The target was the LPS-assembly lipoprotein LptE from a Gammaproteobacteria bacterium: MKQLILLASLLFISSCGFHLRGTQNLNAADFESIHIEVRNAPGEMRQLLEGGFREANVEVLTSSSDAEFSLLVSDERNSRRAVATTSNISVAEYEIVQQVSLQLVSNVRETLIPRVTISTERTYTFDDQSLESSSEEESLLREEMRRDLSEQVFRRVNASIRTYLGQVE

The starting design was a 77-residue minibinder: WLQQIRRMRRLVRRMRRMMLRALRRMFQRAQSSSSSQQQEQQMQRIVRANRLFLRIFRQIKQRLNELERRLRRLRRW

Computed backbone of the complex, before any changes:
């Protein structure tokens, strides 16, 4: 009882003098909790997402019933295609594409982000005489691309939640 | 001072969780009944209430974060 009254009093006081953030550019999230589900994607994607939200002081919960929002990240797909060839019709450059789908809903199942697919692309030079080196470069690029995708997911989730909570308004 | 801020953060988290569970239960009960326009309007009221409470808790979090930053800046020990 007294703790509820104290919290209510604090809220009234803060509404009088509270305005836009102007003191820092931290990636602090404007919400407290999220449930993350990852389907058809490597466990590294889950680790990157959970780490990013925890770093922003968001509690990652195992149950969607206790979370303010629920995020589904699914269907990570990888592809590679040749984009340049040598005079002997050998591949000289590859474009690699990595994509993933995401979907975000609220605690009461209101959609904030309908299912959308995002992607990132890279190119690298293929060397027929150093196949092991080219394979290692592709592996490193794909790891960077997964981090890039996880950052894009994080930014989209934060932006959508800010809009949902009326910060734009 | 910092310990009091941590106690307030724990209290706010507890209250938020209780509120989220209550709103989720109200939404599930409204959804499990026969669909009608009255029940849809009730579900929309629950959605708006959920959004309002989340805005209030965001403001509390932002105020607590600002207070903590000011206290840390003042400490030069």
């Amino acid at each position: 009882m007294k703790q509820l009254i104290l919290l209510a009093s604090l809220l009234f006081i803060s509404s009088c003098g509270f305005h836009l953030r102007g003191t820092q550019n931290l990636n602090a999230a404007d919400f407290e909790s999220i449930h993350i589900e990852v389907r058809n994607a490597p466990g590294e994607m889950r680790q990157l997402l959970e780490g990013g939200f925890r770093e922003a002081n968001v509690e990652v919960l195992t149950s969607s019933s206790d979370a303010e929002f629920s995020l589904l990240v699914s269907d990570e797909r990888n592809s590679r295609r040749a984009v340049a060839t040598t005079s002997n019709i050998s591949v000289a450059e590859y474009e690699i594409v990595q994509q993933v789908s995401l979907q975000l809903v609220s605690n009461v199942r209101e959609t904030l982000i309908p299912r959308v697919t995002i992607s990132t692309e890279r190119t690298y030079t293929f060397d027929d005489q150093s196949l092991e080196s080219s394979s290692e470069e592709e592996s490193l690029l794909r790891e960077e691309m997964r981090r890039d995708l996880s950052e894009q997911v994080f930014r989209r989730v934060n932006a959508s939640i800010r809009t949902y909570l009326g910060q734009v308004e | 001072w910092l310990q009091q801020i941590r106690r307030m953060r724990r209290l706010v988290r507890r209250m938020r969780r209780m509120m989220l569970r209550a709103l989720r239960r109200m939404f599930q009960r409204a959804q499990s009944s026969s669909s009608s326009q009255q029940q849809e309007q009730q579900m929309q009221r629950i959605v708006r209430a959920n959004r309002l409470f989340l805005r209030i808790f965001r403001q509390i979090k932002q105020r607590l974060n600002e207070l903590e930053r000011r206290l840390r800046r003042l400490r030069r020990w």

The binder's first helix faced an acidic stretch of the target, comprising E32, E59, D66 and E68. Its second helix lay against the target's F69, Y164 and L165, and both helices met the loop from N107 to E110. All structures and binding effects described here, however plausible, were computed and never measured.

The first round replaced V with R at position 47 and L with V at position 54. In the second helix, V47 had rested on target V108 and E110, and L54 on target E68, F69 and L165. Together the replacements made for a better predicted binder and were carried forward. V54 kept the leucine's partners, while R47 added hydrogen bonds to the backbone of target V108 and R109. Arginine's reach may have helped, though neither replacement was tested alone.

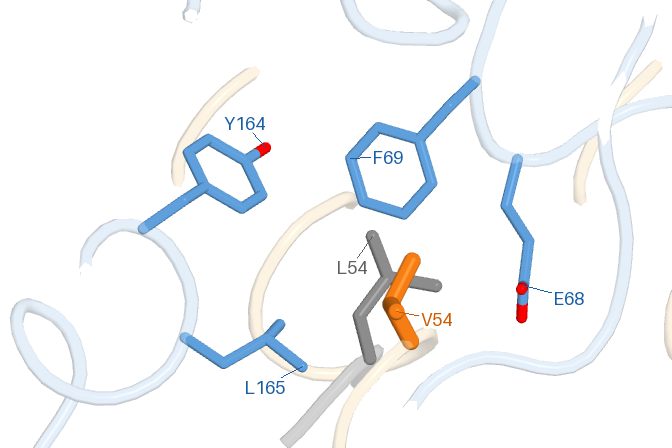
L to V at position 54 is shown beside target E68, F69, Y164 and L165, with the old side chain gray, the new one orange and target residues blue. Each close-up shows one of several predicted models, with close polar atoms joined by dashes; the description keeps to bonds found in a majority of the models.

The second round changed R to L at position 13 and F to M at position 57, residues that only grazed target E59, and E32 and E68, respectively. The variant was predicted to bind less avidly than the best design so far. Both contacts stayed marginal, and binder R16 stopped packing against target E32. Removing a positive charge near an acidic surface may have contributed, but the contacts gave no clear explanation.

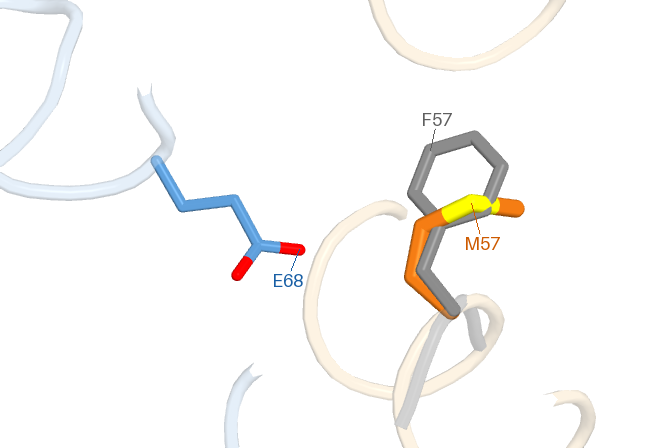
F to M at position 57 is shown beside target E68.

The third round changed R to E at position 24, where the first-helix arginine had hydrogen-bonded to target S64 and N107 and rested on S65, close to the like-charged R109. In the model, this left the binder worse at binding. E24 hydrogen-bonded to target S65 but lost S64 and N107, suggesting that easing charge repulsion did not repay the shorter reach.

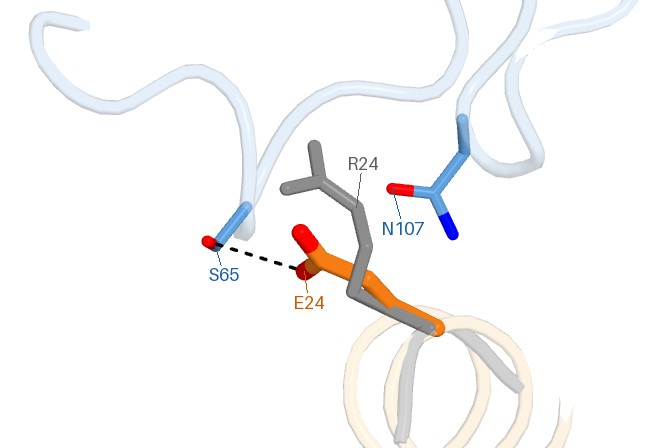
R to E at position 24 is shown beside target S65 and N107.

The fourth round combined F to M at position 27, V to M at position 54 and K to N at position 61. F27 had lain against target V108 and R109, V54 against E68, F69 and L165, and K61 against E32 and the backbone of N57. With these in place, predicted engagement was worse than for the best design so far. The binder shifted, M27 lost target R109, and N61 hydrogen-bonded to target E32. Binder R24 and R47 lost hydrogen bonds to target N107 and V108, so a loosened hold on that loop was a plausible cause.

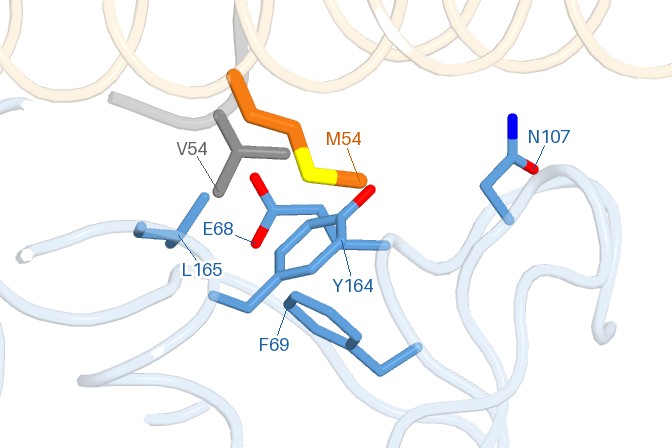
V to M at position 54 is shown among target E68, F69, N107, Y164 and L165.

The fifth round changed L to T at position 20, a first-helix residue nestled against target A67, E68 and N107. Predicted binding was essentially unchanged. T20 traded target E68 for D66 and kept the backbone hydrogen bond to N107, which may explain why a small polar residue sufficed.

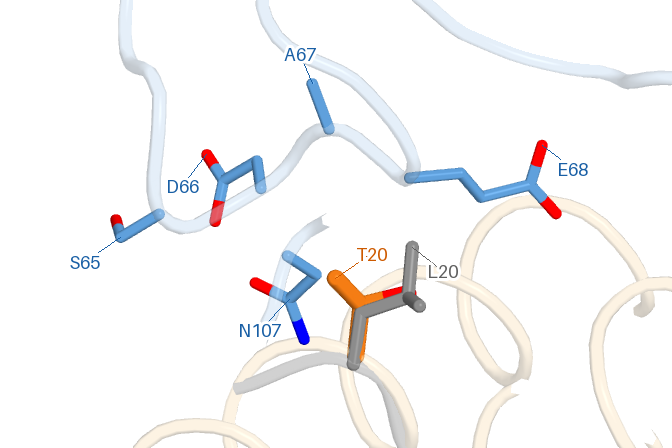
L to T at position 20 is shown among target S65, D66, A67, E68 and N107.

The sixth round changed R to S at position 24, again replacing the partner of target S64, S65 and N107. This variant was expected to bind less avidly than the best design so far. S24 touched only target S65, and was presumably too short to span the neighbouring loops.

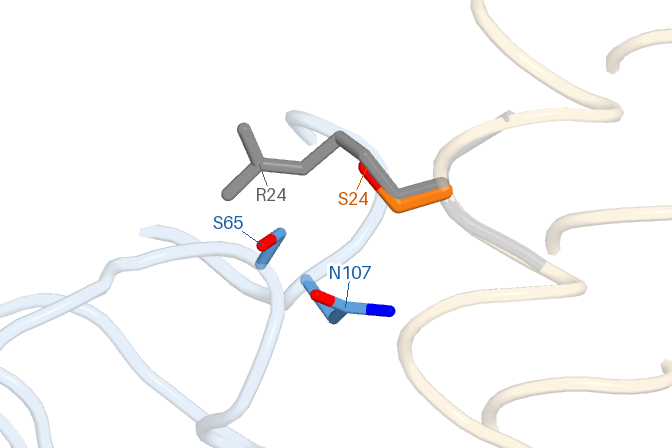
R to S at position 24 is shown beside target S65 and N107.

The seventh round changed L to M at position 20, where the leucine still met target A67, E68 and N107. In the model, the replacement improved binding, and it was retained. M20 kept those partners and added target D66, while binder R17 gained contact with target L61 and D66, and R21 a backbone hydrogen bond with target S65. The longer, flexible side chain probably let the helix settle more closely.

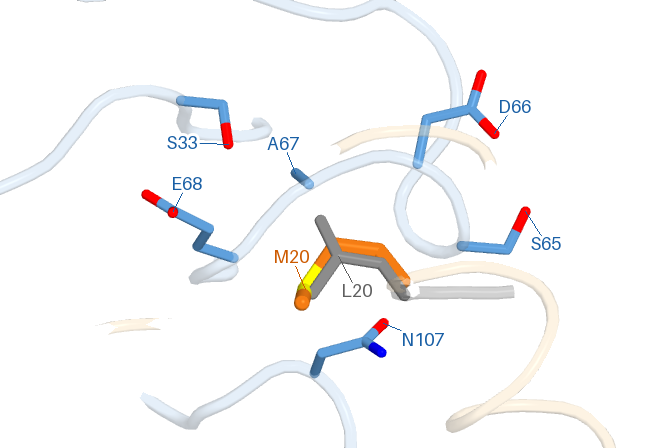
L to M at position 20 is shown among target S33, S65, D66, A67, E68 and N107.

The eighth round changed R to K at position 17, N to D at position 50 and F to Y at position 57. R17 had formed a salt bridge with target E59, N50 had touched V108, and F57 had skimmed E32 and E68. The target was predicted to be engaged about as well as by the best design so far, which was kept. K17 lost target D66 but preserved the salt bridge, and the other contacts persisted, consistent with largely conservative replacements.

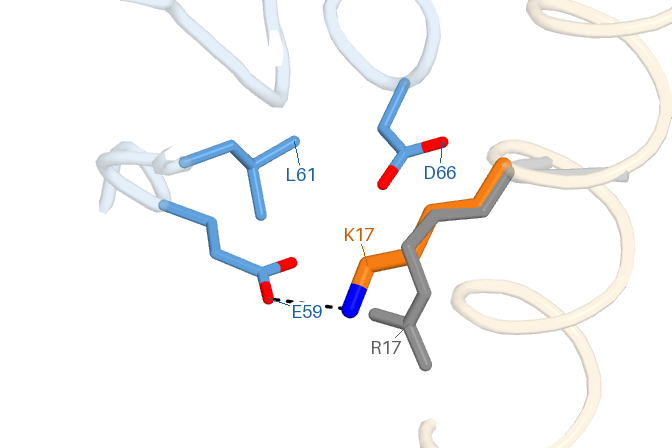
R to K at position 17 is shown beside target E59, L61 and D66.

The ninth round changed R to F at position 16, R to Q at position 51 and R to L at position 58. R16 had formed salt bridges with target E32 and E59, R51 had paired with E110, and R58 had touched D30. The combination made for no appreciable change in predicted binding. Those salt bridges vanished, but in a shifted pose binder R13 paired with target E32 and Q51 hydrogen-bonded to the backbone of target Y164, possibly compensating.

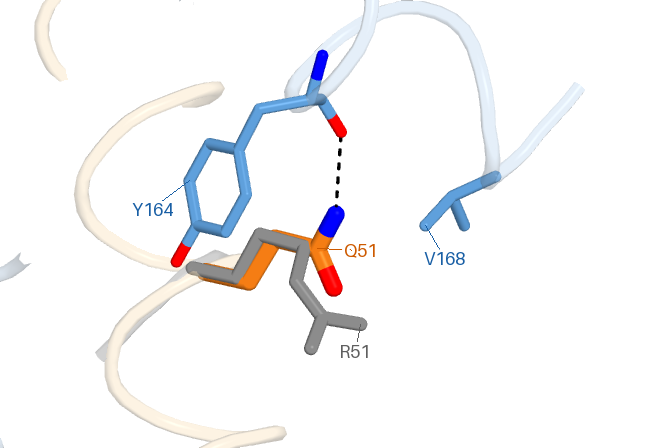
R to Q at position 51 is shown beside target Y164 and V168.

The tenth round changed R to T at position 17, whose arginine contacted target E59, L61 and D66. The variant was predicted to bind about as well as the best design so far. T17 retained only target D66, suggesting that the salt bridge to E59 contributed little.

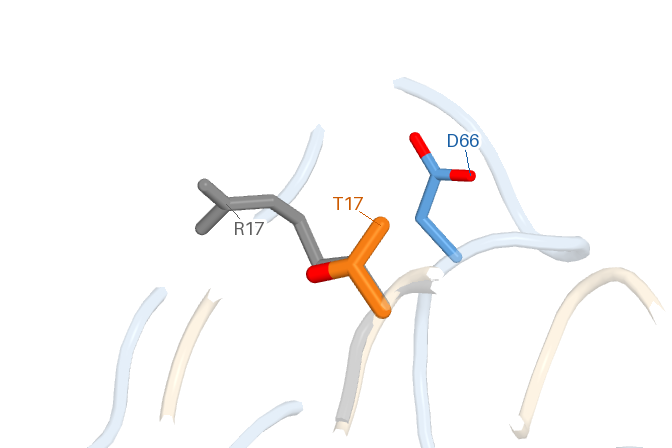
R to T at position 17 is shown beside target D66.

The eleventh round changed R to Y at position 16, where the first-helix arginine lay among target E32, E59 and E68. In the model, this left the binder far worse at binding. Y16 hydrogen-bonded to target E68, but the pose moved and binder R55 lost its hydrogen bond to target L165. Lost salt bridges probably mattered, yet phenylalanine had been tolerated here alongside other replacements, so charge alone was an incomplete explanation.

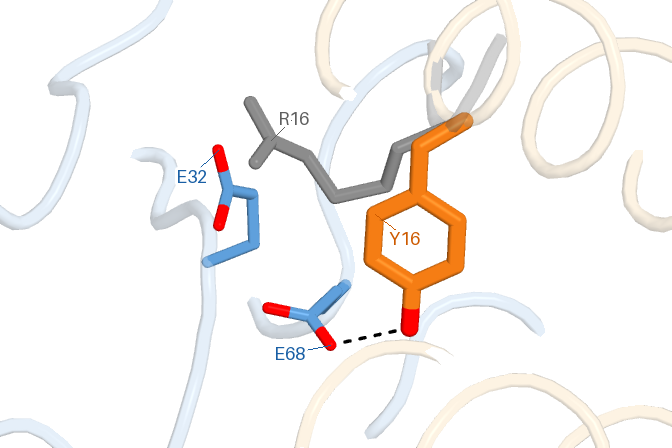
R to Y at position 16 is shown beside target E32 and E68.

The twelfth round changed R to K at position 13, R to D at position 16 and F to L at position 27. These residues had, respectively, brushed target E59, bridged E32 and E59, and covered V108 and R109. Predicted engagement fell far below that of the best design so far, and the binder could not be placed reliably. Repulsion between D16 and the target's glutamates was a reasonable but untested explanation.

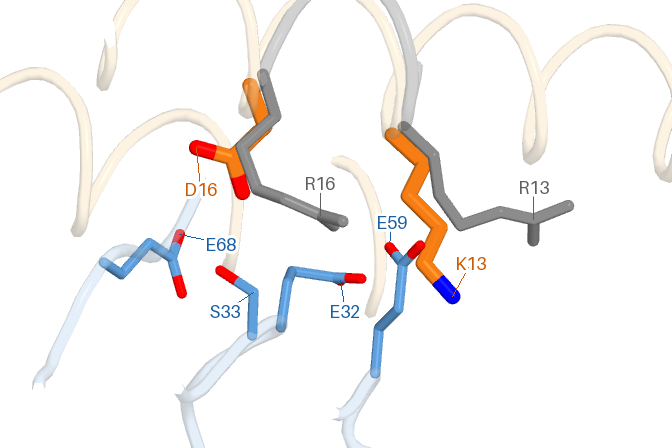
R to D at position 16 and R to K at position 13 are overlaid on the earlier design's pose, near target E32, S33, E59 and E68.

The thirteenth round changed R to Y at position 24 and R to E at position 51. R24 had hydrogen-bonded to target S64 and N107, and R51 had contacted E110 and Y164. The pair made for an equivalent binder by prediction. Y24 lay on target S65 without those hydrogen bonds, and E51 kept only target Y164. Bulk at position 24 may therefore have substituted for hydrogen bonding.

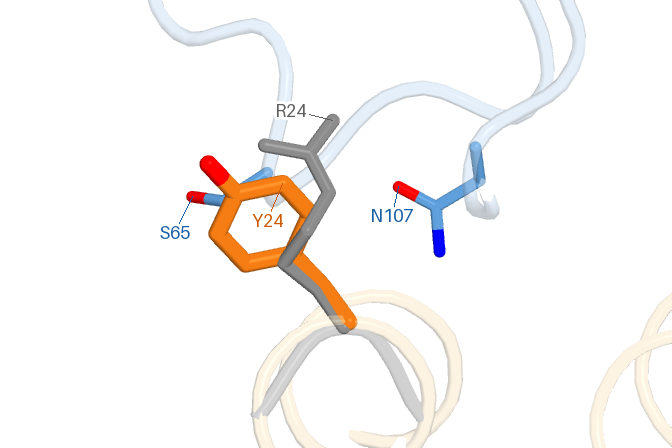
R to Y at position 24 is shown beside target S65 and N107.

The fourteenth round changed R to S at position 17 and R to E at position 51, the salt-bridge partners of target E59 and E110. The variant was expected to bind about as avidly as the best design so far. S17 scarcely reached target D66 and E51 stayed on target Y164, implying that both bridges were dispensable.

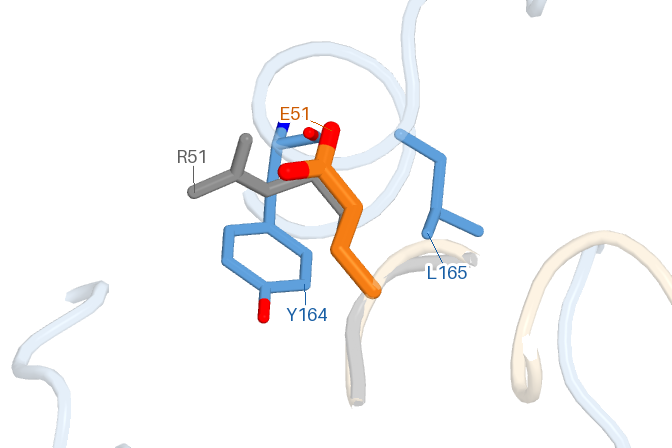
R to E at position 51 is shown beside target Y164 and L165.

The fifteenth round changed R to T at position 24, F to I at position 27 and R to Q at position 47. R24 had held target S64 and N107, while F27 and R47 both met V108 and R109. In the model, binding worsened. I27 kept its partners, but T24 touched only target S65, and Q47 lost the hydrogen bond to target R109. Despite new contacts nearby, the shorter side chains probably held this loop less well.

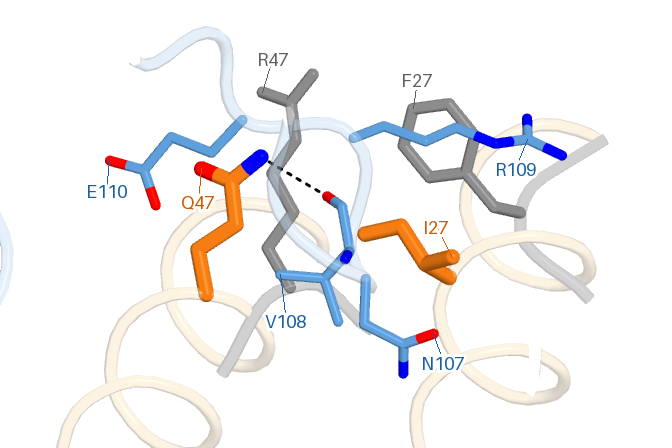
R to Q at position 47 and F to I at position 27 are shown beside target N107, V108, R109 and E110.

The sixteenth round changed R to I at position 13, Q to D at position 28 and N to H at position 50. R13 had grazed target E59, Q28 had no consistent partner, and N50 had touched target V108. With these in place, the target was predicted to be engaged better than by the best design so far, and all were kept. I13 remained peripheral, D28 formed a salt bridge with target R109, and H50 fitted against target F69, V108 and Y164, hydrogen-bonding to Y164 and the backbone of E68. These gains plausibly outweighed losses such as binder R16's bridge to target E32, although no replacement was isolated.

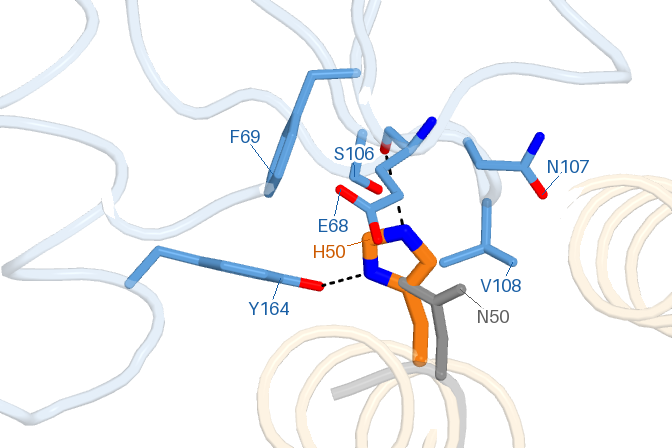
N to H at position 50 is shown among target E68, F69, S106, N107, V108 and Y164.

That variant, carrying I13, M20, D28, R47, H50 and V54, was the best overall and was predicted to bind far better than the starting design: WLQQIRRMRRLVIRMRRMMMRALRRMFDRAQSSSSSQQQEQQMQRIRRAHRLFVRIFRQIKQRLNELERRLRRLRRW

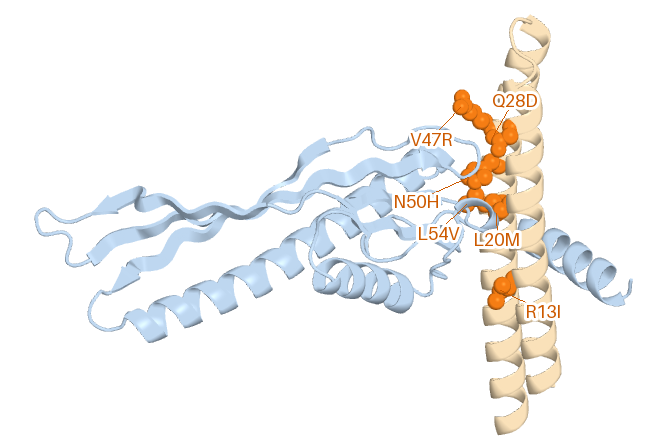
The final complex is shown with the target pale blue, the binder pale orange and side chains differing from the start as orange spheres.

Against this target, the predictions favored a binder with arginine at position 16 facing the glutamates, methionine at position 20 against target D66 to E68 and N107, and a large residue, such as arginine, at position 24. They also favored surrounding the target's N107 to E110 loop with F27, an acidic D28, a long hydrogen-bonding R47 and a polar aromatic H50, with a compact hydrophobic V54 nearby, although these were tested only in combinations. Salt bridges from positions 17 and 51 appeared optional. The predictions argued against tyrosine and probably aspartate at position 16, and against short or acidic side chains at position 24.